Student: The target is a P-II family nitrogen regulator from Eubacteriaceae, with this sequence: MKFSRVEIVTDNAKLETLLSAVGQYGISGITVYQVLGCGVQYGSKEYEGESKKTPTLLPKQVAMVVMPTDQVDAFLKFVSEELYTGHIGDGKIFVSDIQEIMRVRTGEVGIEALEPQKH

The starting antibody Fv, numbered sequentially along each chain (H: heavy, L: light, target residues unprefixed), is: VH: EVQLVESGGGLVQPGGSLRLSCAASGFTISDYAMTWVRQAPGKGLEWVSVIWSNGDTNYADSVKGRFTISRHNSKNTLFLQMNSLRAEDTAVYYCARIQFLNRFDVWGQGTTVTVSS VL: DIQMTQSPSSLSASVGDRVTITCRASQSIRSRLNWYQQKPGKAPKLLIFAADLLYTGAPSRFSGSGSGTDFTLTISSLQPEDFATYYCQQGVNDEAFTFGQGTKLEIK

Tutor: Every structure and binding outcome here comes from computation, not measurement.

Student: What's the likely effect of H:N102->S, L:R30->T and L:S31->T?

Tutor: Likely a loss in binding. In the starting design, H:N102 in CDR-H3 hydrogen-bonds to Y25, while in CDR-L1, L:R30 bonds to the backbone of E81 and L:S31 also bonds to E81. The mutant has no reliable pose, so I can only infer that the new side chains lack the reach or geometry for those bonds.

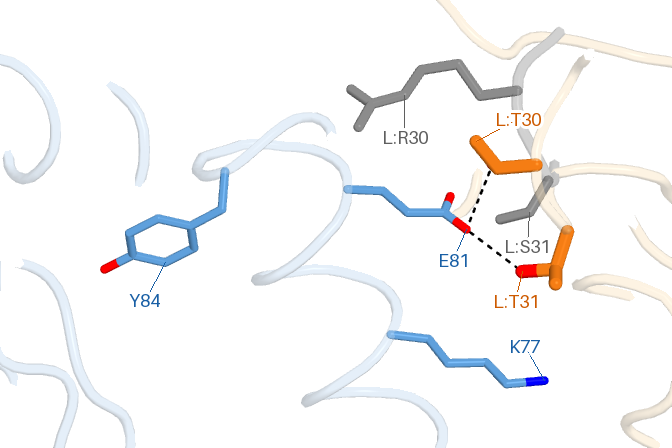
L:S31->T and L:R30->T near K77, E81 and Y84, with old side chains gray, new ones orange and target residues blue. These views use one predicted model apiece and draw its polar contacts as dashes; the text counts only contacts that most of the models share.

Student: Is binding lower or higher after H:A33->S, H:S53->I and H:N102->F?

Tutor: Much lower, by prediction, with no dependable pose. H:A33 only grazes Q24, but H:S53 in CDR-H2 lies against Y25 and bonds backbone to backbone with Q24. Isoleucine may crowd that close approach, and phenylalanine cannot make the side-chain hydrogen bond of H:N102.

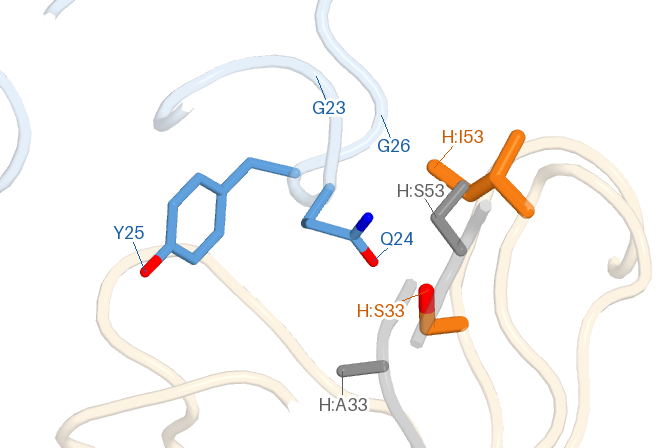
H:S53->I and H:A33->S beside G23, Q24, Y25 and G26.

Student: Is the mutant with H:S53->V and H:Q99->G worse at binding than the working design?

Tutor: Yes, it is predicted to be worse, and its placement is uncertain. H:Q99 only brushes Y25 and Q71, though glycine could loosen CDR-H3. Valine puts a branched side chain where the backbones meet. Either could be responsible.

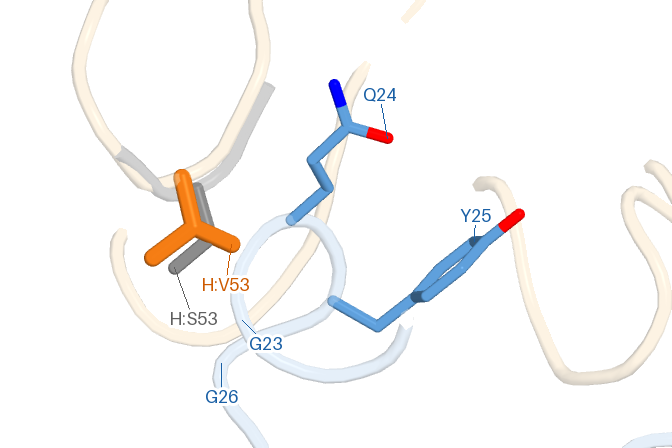
H:S53->V laid onto the earlier design's pose, with G23, Q24, Y25 and G26.

Student: Should I expect H:Y32->V and H:W52->Q to leave binding intact, or change it?

Tutor: Expect a change for the worse. H:Y32 has little contact with Y25, whereas H:W52 rests against both Q24 and Y25. No trustworthy pose emerges, but glutamine plausibly fails to replace that broad aromatic surface.

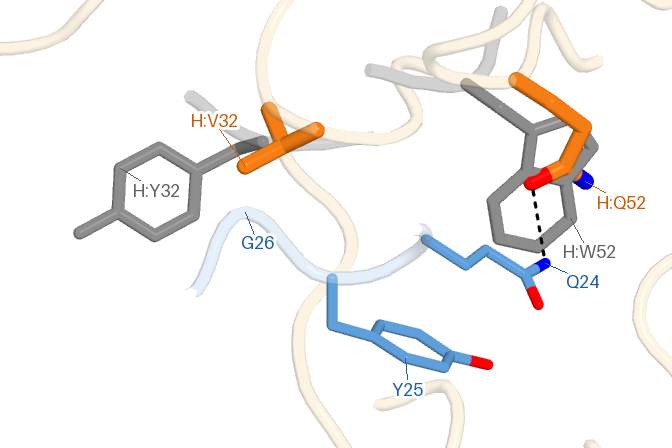
H:W52->Q and H:Y32->V near Q24, Y25 and G26.

Student: What are H:S53->N and L:S31->N likely to do?

Tutor: Likely a large loss in binding. These serines hydrogen-bond to Q24 and E81, respectively. Asparagine is polar too, but larger, and may not fit the same spacing. That is an inference, since the model cannot place this mutant reliably. The starting sequence remains the working design.

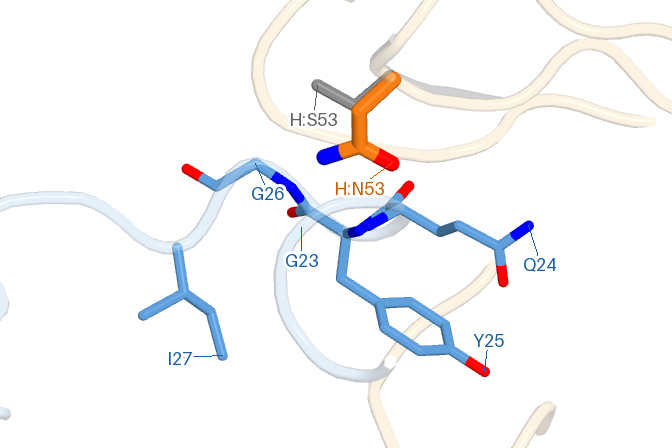
H:S53->N superimposed on the earlier design's pose, beside G23, Q24, Y25, G26 and I27.

Student: Does binding go down or up with H:Y32->N and H:W52->Y?

Tutor: Neither; it is predicted to be essentially the same. H:Y52 covers Q24 and Y25 as tryptophan does, suggesting that another aromatic ring can serve, and H:N32 only skims them. H:D31 gains a backbone bond with G26, H:A33 settles against Y25 and L:D94 hydrogen-bonds to Y25, yet these bring no net gain. The substitutions are not kept.

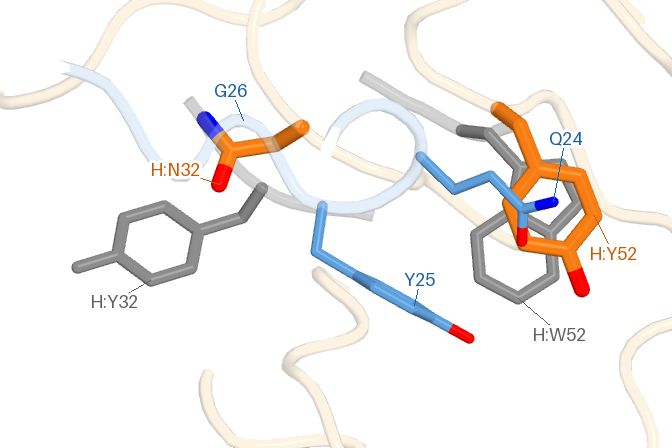
H:W52->Y and H:Y32->N alongside Q24, Y25 and G26.

Student: Does the mutant with H:N102->V and L:S31->N bind less well than the working design?

Tutor: Yes, the prediction is worse, without a credible pose. Valine has no polar group to keep the hydrogen bond to Y25, and asparagine may disturb the one to E81. Their effects cannot be separated.

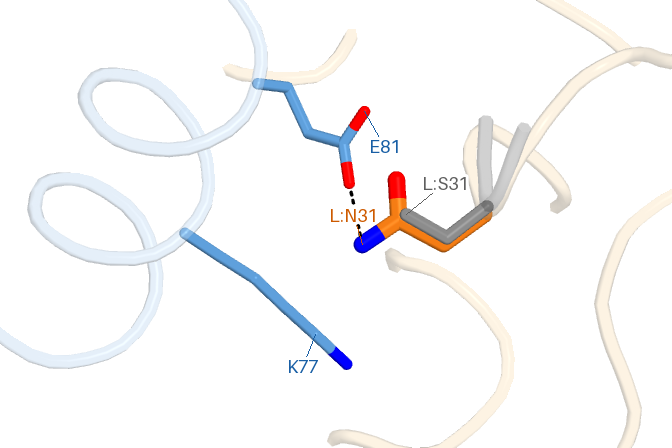
L:S31->N near K77 and E81.

Student: Would H:Q99->E and H:F100->I preserve binding, or change it?

Tutor: Change it, for the better, in the prediction. H:F100 sits in a largely hydrophobic patch formed by Y25, I27, A74, F75 and F78, and isoleucine keeps all of it except I27. H:E99 still just brushes Y25, no longer Q71, and L:R30 loses its bond to E81. An aliphatic side chain may fit more comfortably, but the contacts don't explain the gain. This becomes the working design.

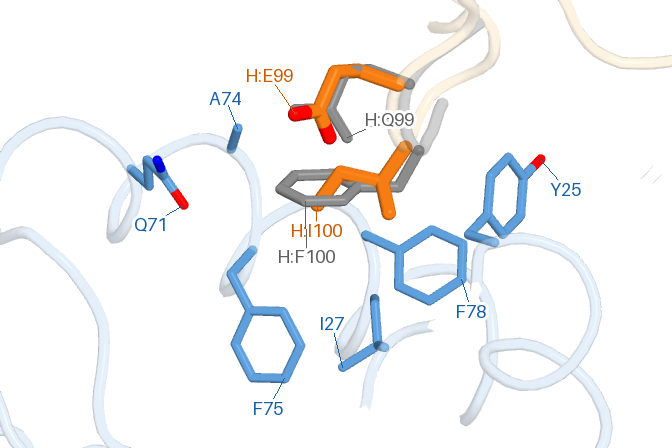
H:F100->I and H:Q99->E with Y25, I27, Q71, A74, F75 and F78.

Student: What's the likely effect of H:W52->I, H:S53->T and H:I98->L?

Tutor: Likely a steep loss, with no convincing pose. H:I98 hardly meets Y25. However, the ring covering Q24 and Y25 is gone, and H:S53, which in the working design also bonds to the G26 backbone, gains a methyl group. Even that addition may be awkward so near the target's main chain.

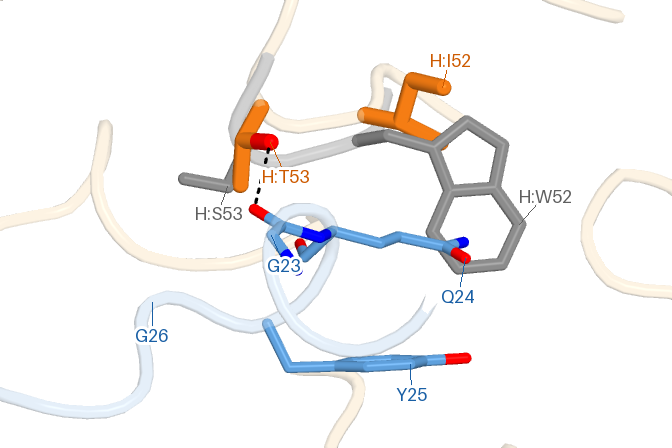
H:S53->T and H:W52->I beside G23, Q24, Y25 and G26.

Student: Is binding weaker or stronger after H:A33->E and L:S31->Y?

Tutor: Far weaker, as modelled, and the pose is unresolved. Both positions trade a small residue for a large one. Glutamate may force a charge into the space near Q24, while tyrosine's hydroxyl probably sits too far out to reproduce serine's bond to E81.

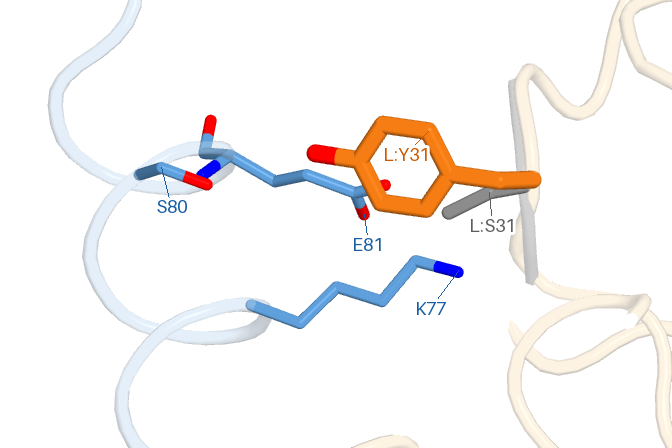
L:S31->Y overlaid on the earlier design's pose, near K77, S80 and E81.

Student: Is the mutant with H:D31->Y, H:Y32->R and H:I100->L a poorer binder than the working design?

Tutor: No, it is predicted to be better. In CDR-H1, H:Y31 leans on P116 as aspartate did, and a ring may suit proline better. H:R32 stays marginal to Y25. H:L100 trades A74 for I27 while keeping Y25, F75 and F78. Meanwhile H:S53 loses its G26 bond, and L:R32 stops nestling against E81 but keeps its salt bridge. No substitution can be credited alone, and all three carry forward.

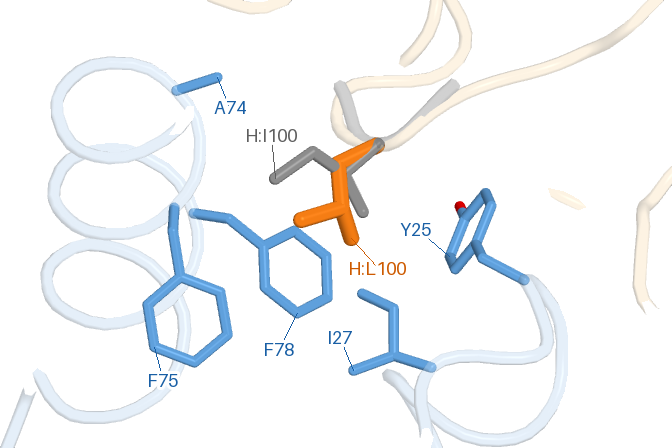
H:I100->L among Y25, I27, A74, F75 and F78.

Student: Should I expect binding to hold steady or shift with H:Y31->F and H:W52->T?

Tutor: Expect a sharp shift for the worse. H:F31 leaves P116 and only grazes G23. H:T52 loses Y25 and scarcely reaches Q24. The unchanged H:S53 also loses its backbone bond with Q24 and its contact with Y25, which suggests that the ring at H:52 helps seat its neighbor.

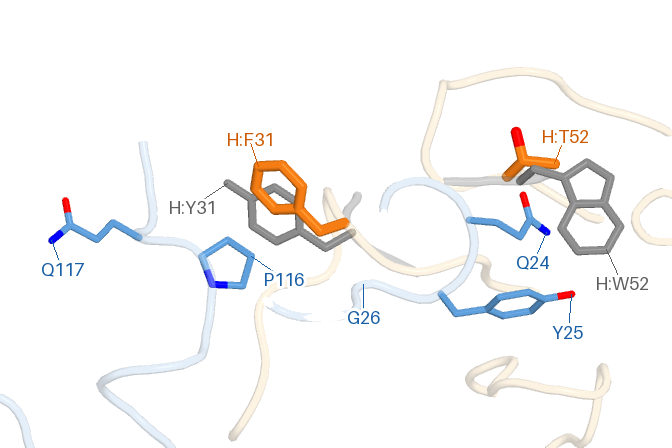
H:Y31->F and H:W52->T with Q24, Y25, G26, P116 and Q117.

Student: What is likely to follow from H:S53->D, L:S31->K and L:R32->Y?

Tutor: Likely a heavy loss in binding, with no settled pose. Tyrosine cannot form the salt bridges that L:R32 makes with E81 and E82, and a lysine replacing the E81-bonding serine next door apparently doesn't compensate. Aspartate may also bring negative charge too near the backbone carbonyls around Q24.

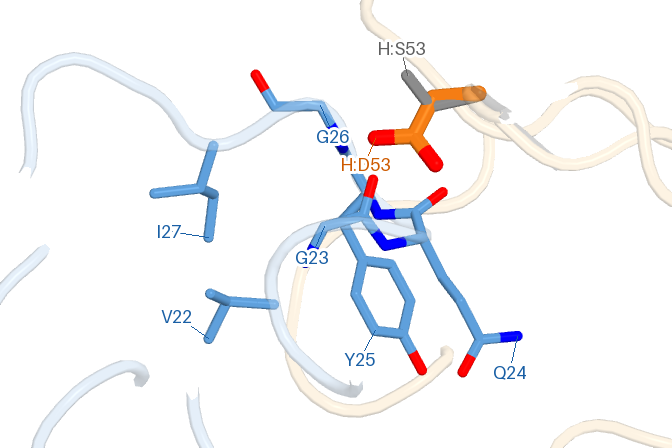
H:S53->D laid onto the earlier design's pose, with V22, G23, Q24, Y25, G26 and I27.

Student: Is binding lower or higher after H:L100->E and L:R32->S?

Tutor: Much lower, in the prediction. No pose is reliable, but the chemistry offers two possible reasons. Glutamate would bury a charge where leucine meets Y25, I27, F75 and F78, and serine removes the positive charge paired with E81 and E82.

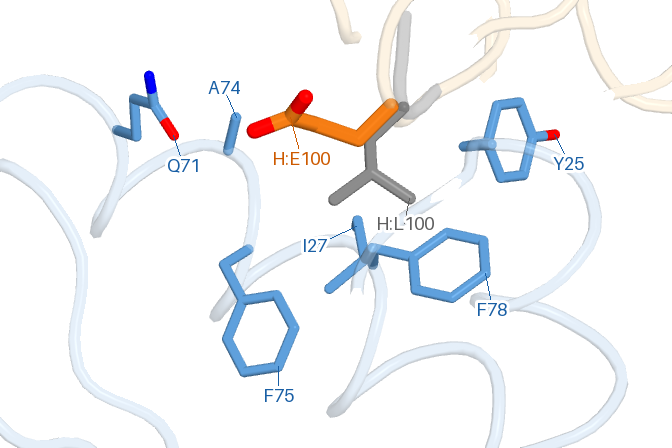
H:L100->E superimposed on the earlier design's pose, amid Y25, I27, Q71, A74, F75 and F78.

Student: Does the mutant with H:L100->I and L:V92->N bind worse than the working design?

Tutor: No, its computed binding is better. Isoleucine regains A74 and gives up I27. H:S53 recovers its G26 bond, L:S31 adds a backbone bond to E81, and L:L53 comes to rest on A74. Neither valine nor asparagine at L:92, in CDR-L3, holds a lasting target contact, so any effect there is probably indirect. Since the reverse swap at H:100 was also part of a gain, I can't rank isoleucine above leucine. This is the new working design.

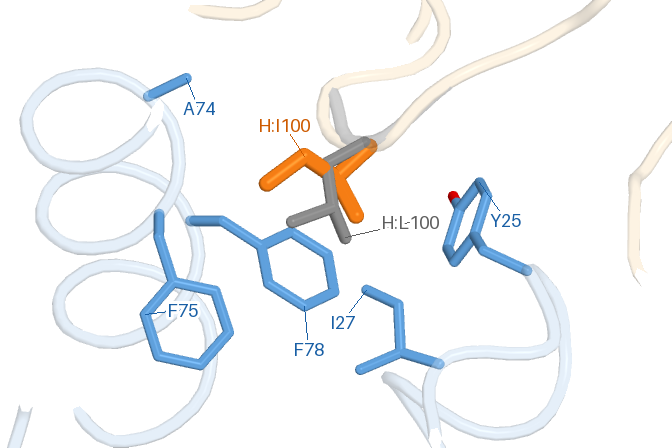
H:L100->I among Y25, I27, A74, F75 and F78.

Student: Would H:R32->M, H:I100->Y and H:L101->V leave binding intact, or alter it?

Tutor: Alter it, much for the worse, by prediction. H:L101 spans A74, K77 and F78, but the shorter valine keeps only F78, and L:L53 loses A74. H:M32 drops a faint contact with Y25. H:Y100 reaches the whole patch, including I27, though its hydroxyl may be unwelcome there. New bonds from H:S53 to the G23 and Q24 backbones, and a salt bridge from L:R30 to E82, apparently don't offset the lost packing.

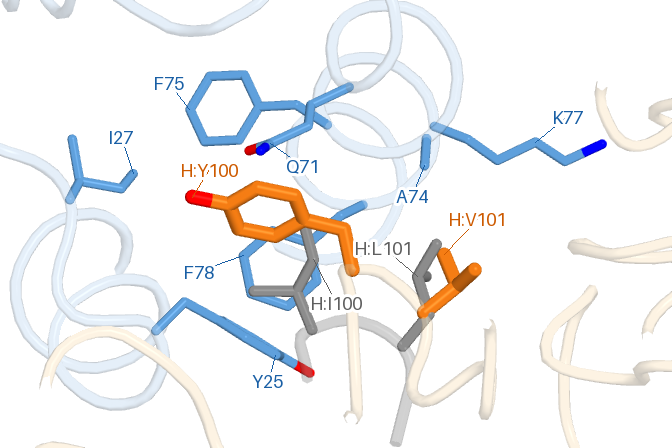
H:I100->Y and H:L101->V with Y25, I27, Q71, A74, F75, K77 and F78.

Student: What's the likely effect of H:L101->I and L:L53->I?

Tutor: Likely a loss in binding. H:I101 keeps K77 and F78, and L:I53 in CDR-L2 keeps D73, but both lose A74. Branching nearer the backbone may leave that small residue uncovered. H:S53 also loses its G26 bond. L:R30 gains a salt bridge with E82 and L:R32 meets F78, evidently without making up the difference.

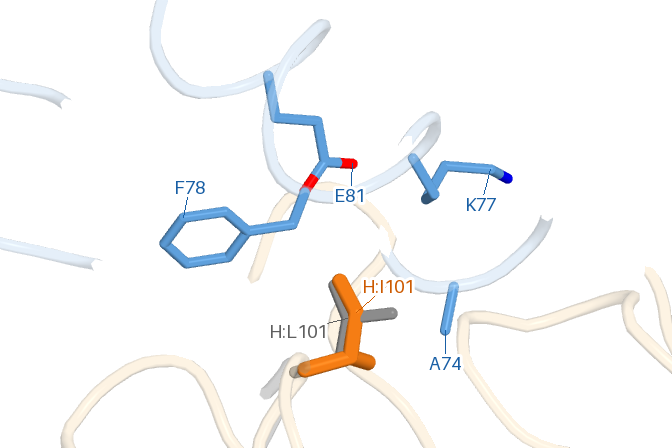
H:L101->I near A74, K77, F78 and E81.

Student: Which design comes out best overall?

Tutor: The one carrying H:D31->Y, H:Y32->R, H:Q99->E, H:F100->I and L:V92->N. It is predicted to bind far better than the start, with a confidently modelled interface. Its sequence is: VH: EVQLVESGGGLVQPGGSLRLSCAASGFTISYRAMTWVRQAPGKGLEWVSVIWSNGDTNYADSVKGRFTISRHNSKNTLFLQMNSLRAEDTAVYYCARIEILNRFDVWGQGTTVTVSS VL: DIQMTQSPSSLSASVGDRVTITCRASQSIRSRLNWYQQKPGKAPKLLIFAADLLYTGAPSRFSGSGSGTDFTLTISSLQPEDFATYYCQQGNNDEAFTFGQGTKLEIK

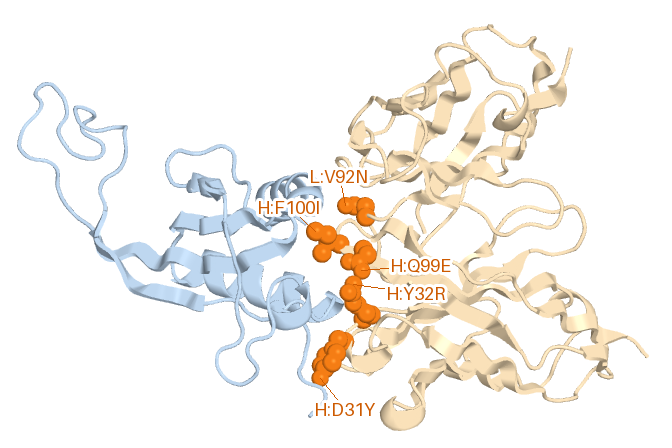
The whole final complex, with the target pale blue, the binder pale orange and side chains that differ from the start as orange spheres.

Student: So what does this target want from a binder?

Tutor: The predictions favor hydrophobic cover for Y25, A74, F75 and F78, with isoleucine or leucine at H:100 and leucine at H:101. L:L53 and the framework residue L:F49 add cover for A74. Around Q24, Y25 and G26, they favor tryptophan or tyrosine at H:52, a small serine at H:53 and a hydrogen-bonding asparagine at H:102. H:Y31 supplies a ring against P116.

The light chain complements the target's charges. L:R32 pairs with E81 and E82, L:S31 hydrogen-bonds to E81, and L:D52 pairs with K77, which L:A50 also holds through a backbone bond.

Since substitutions always come in groups, individual preferences remain inferences. Still, the predictions argue against removing the ring at H:52, enlarging H:S53 or L:S31, replacing H:N102, putting a charge or hydroxyl at H:100, uncovering A74, or giving up the positive charge at L:32.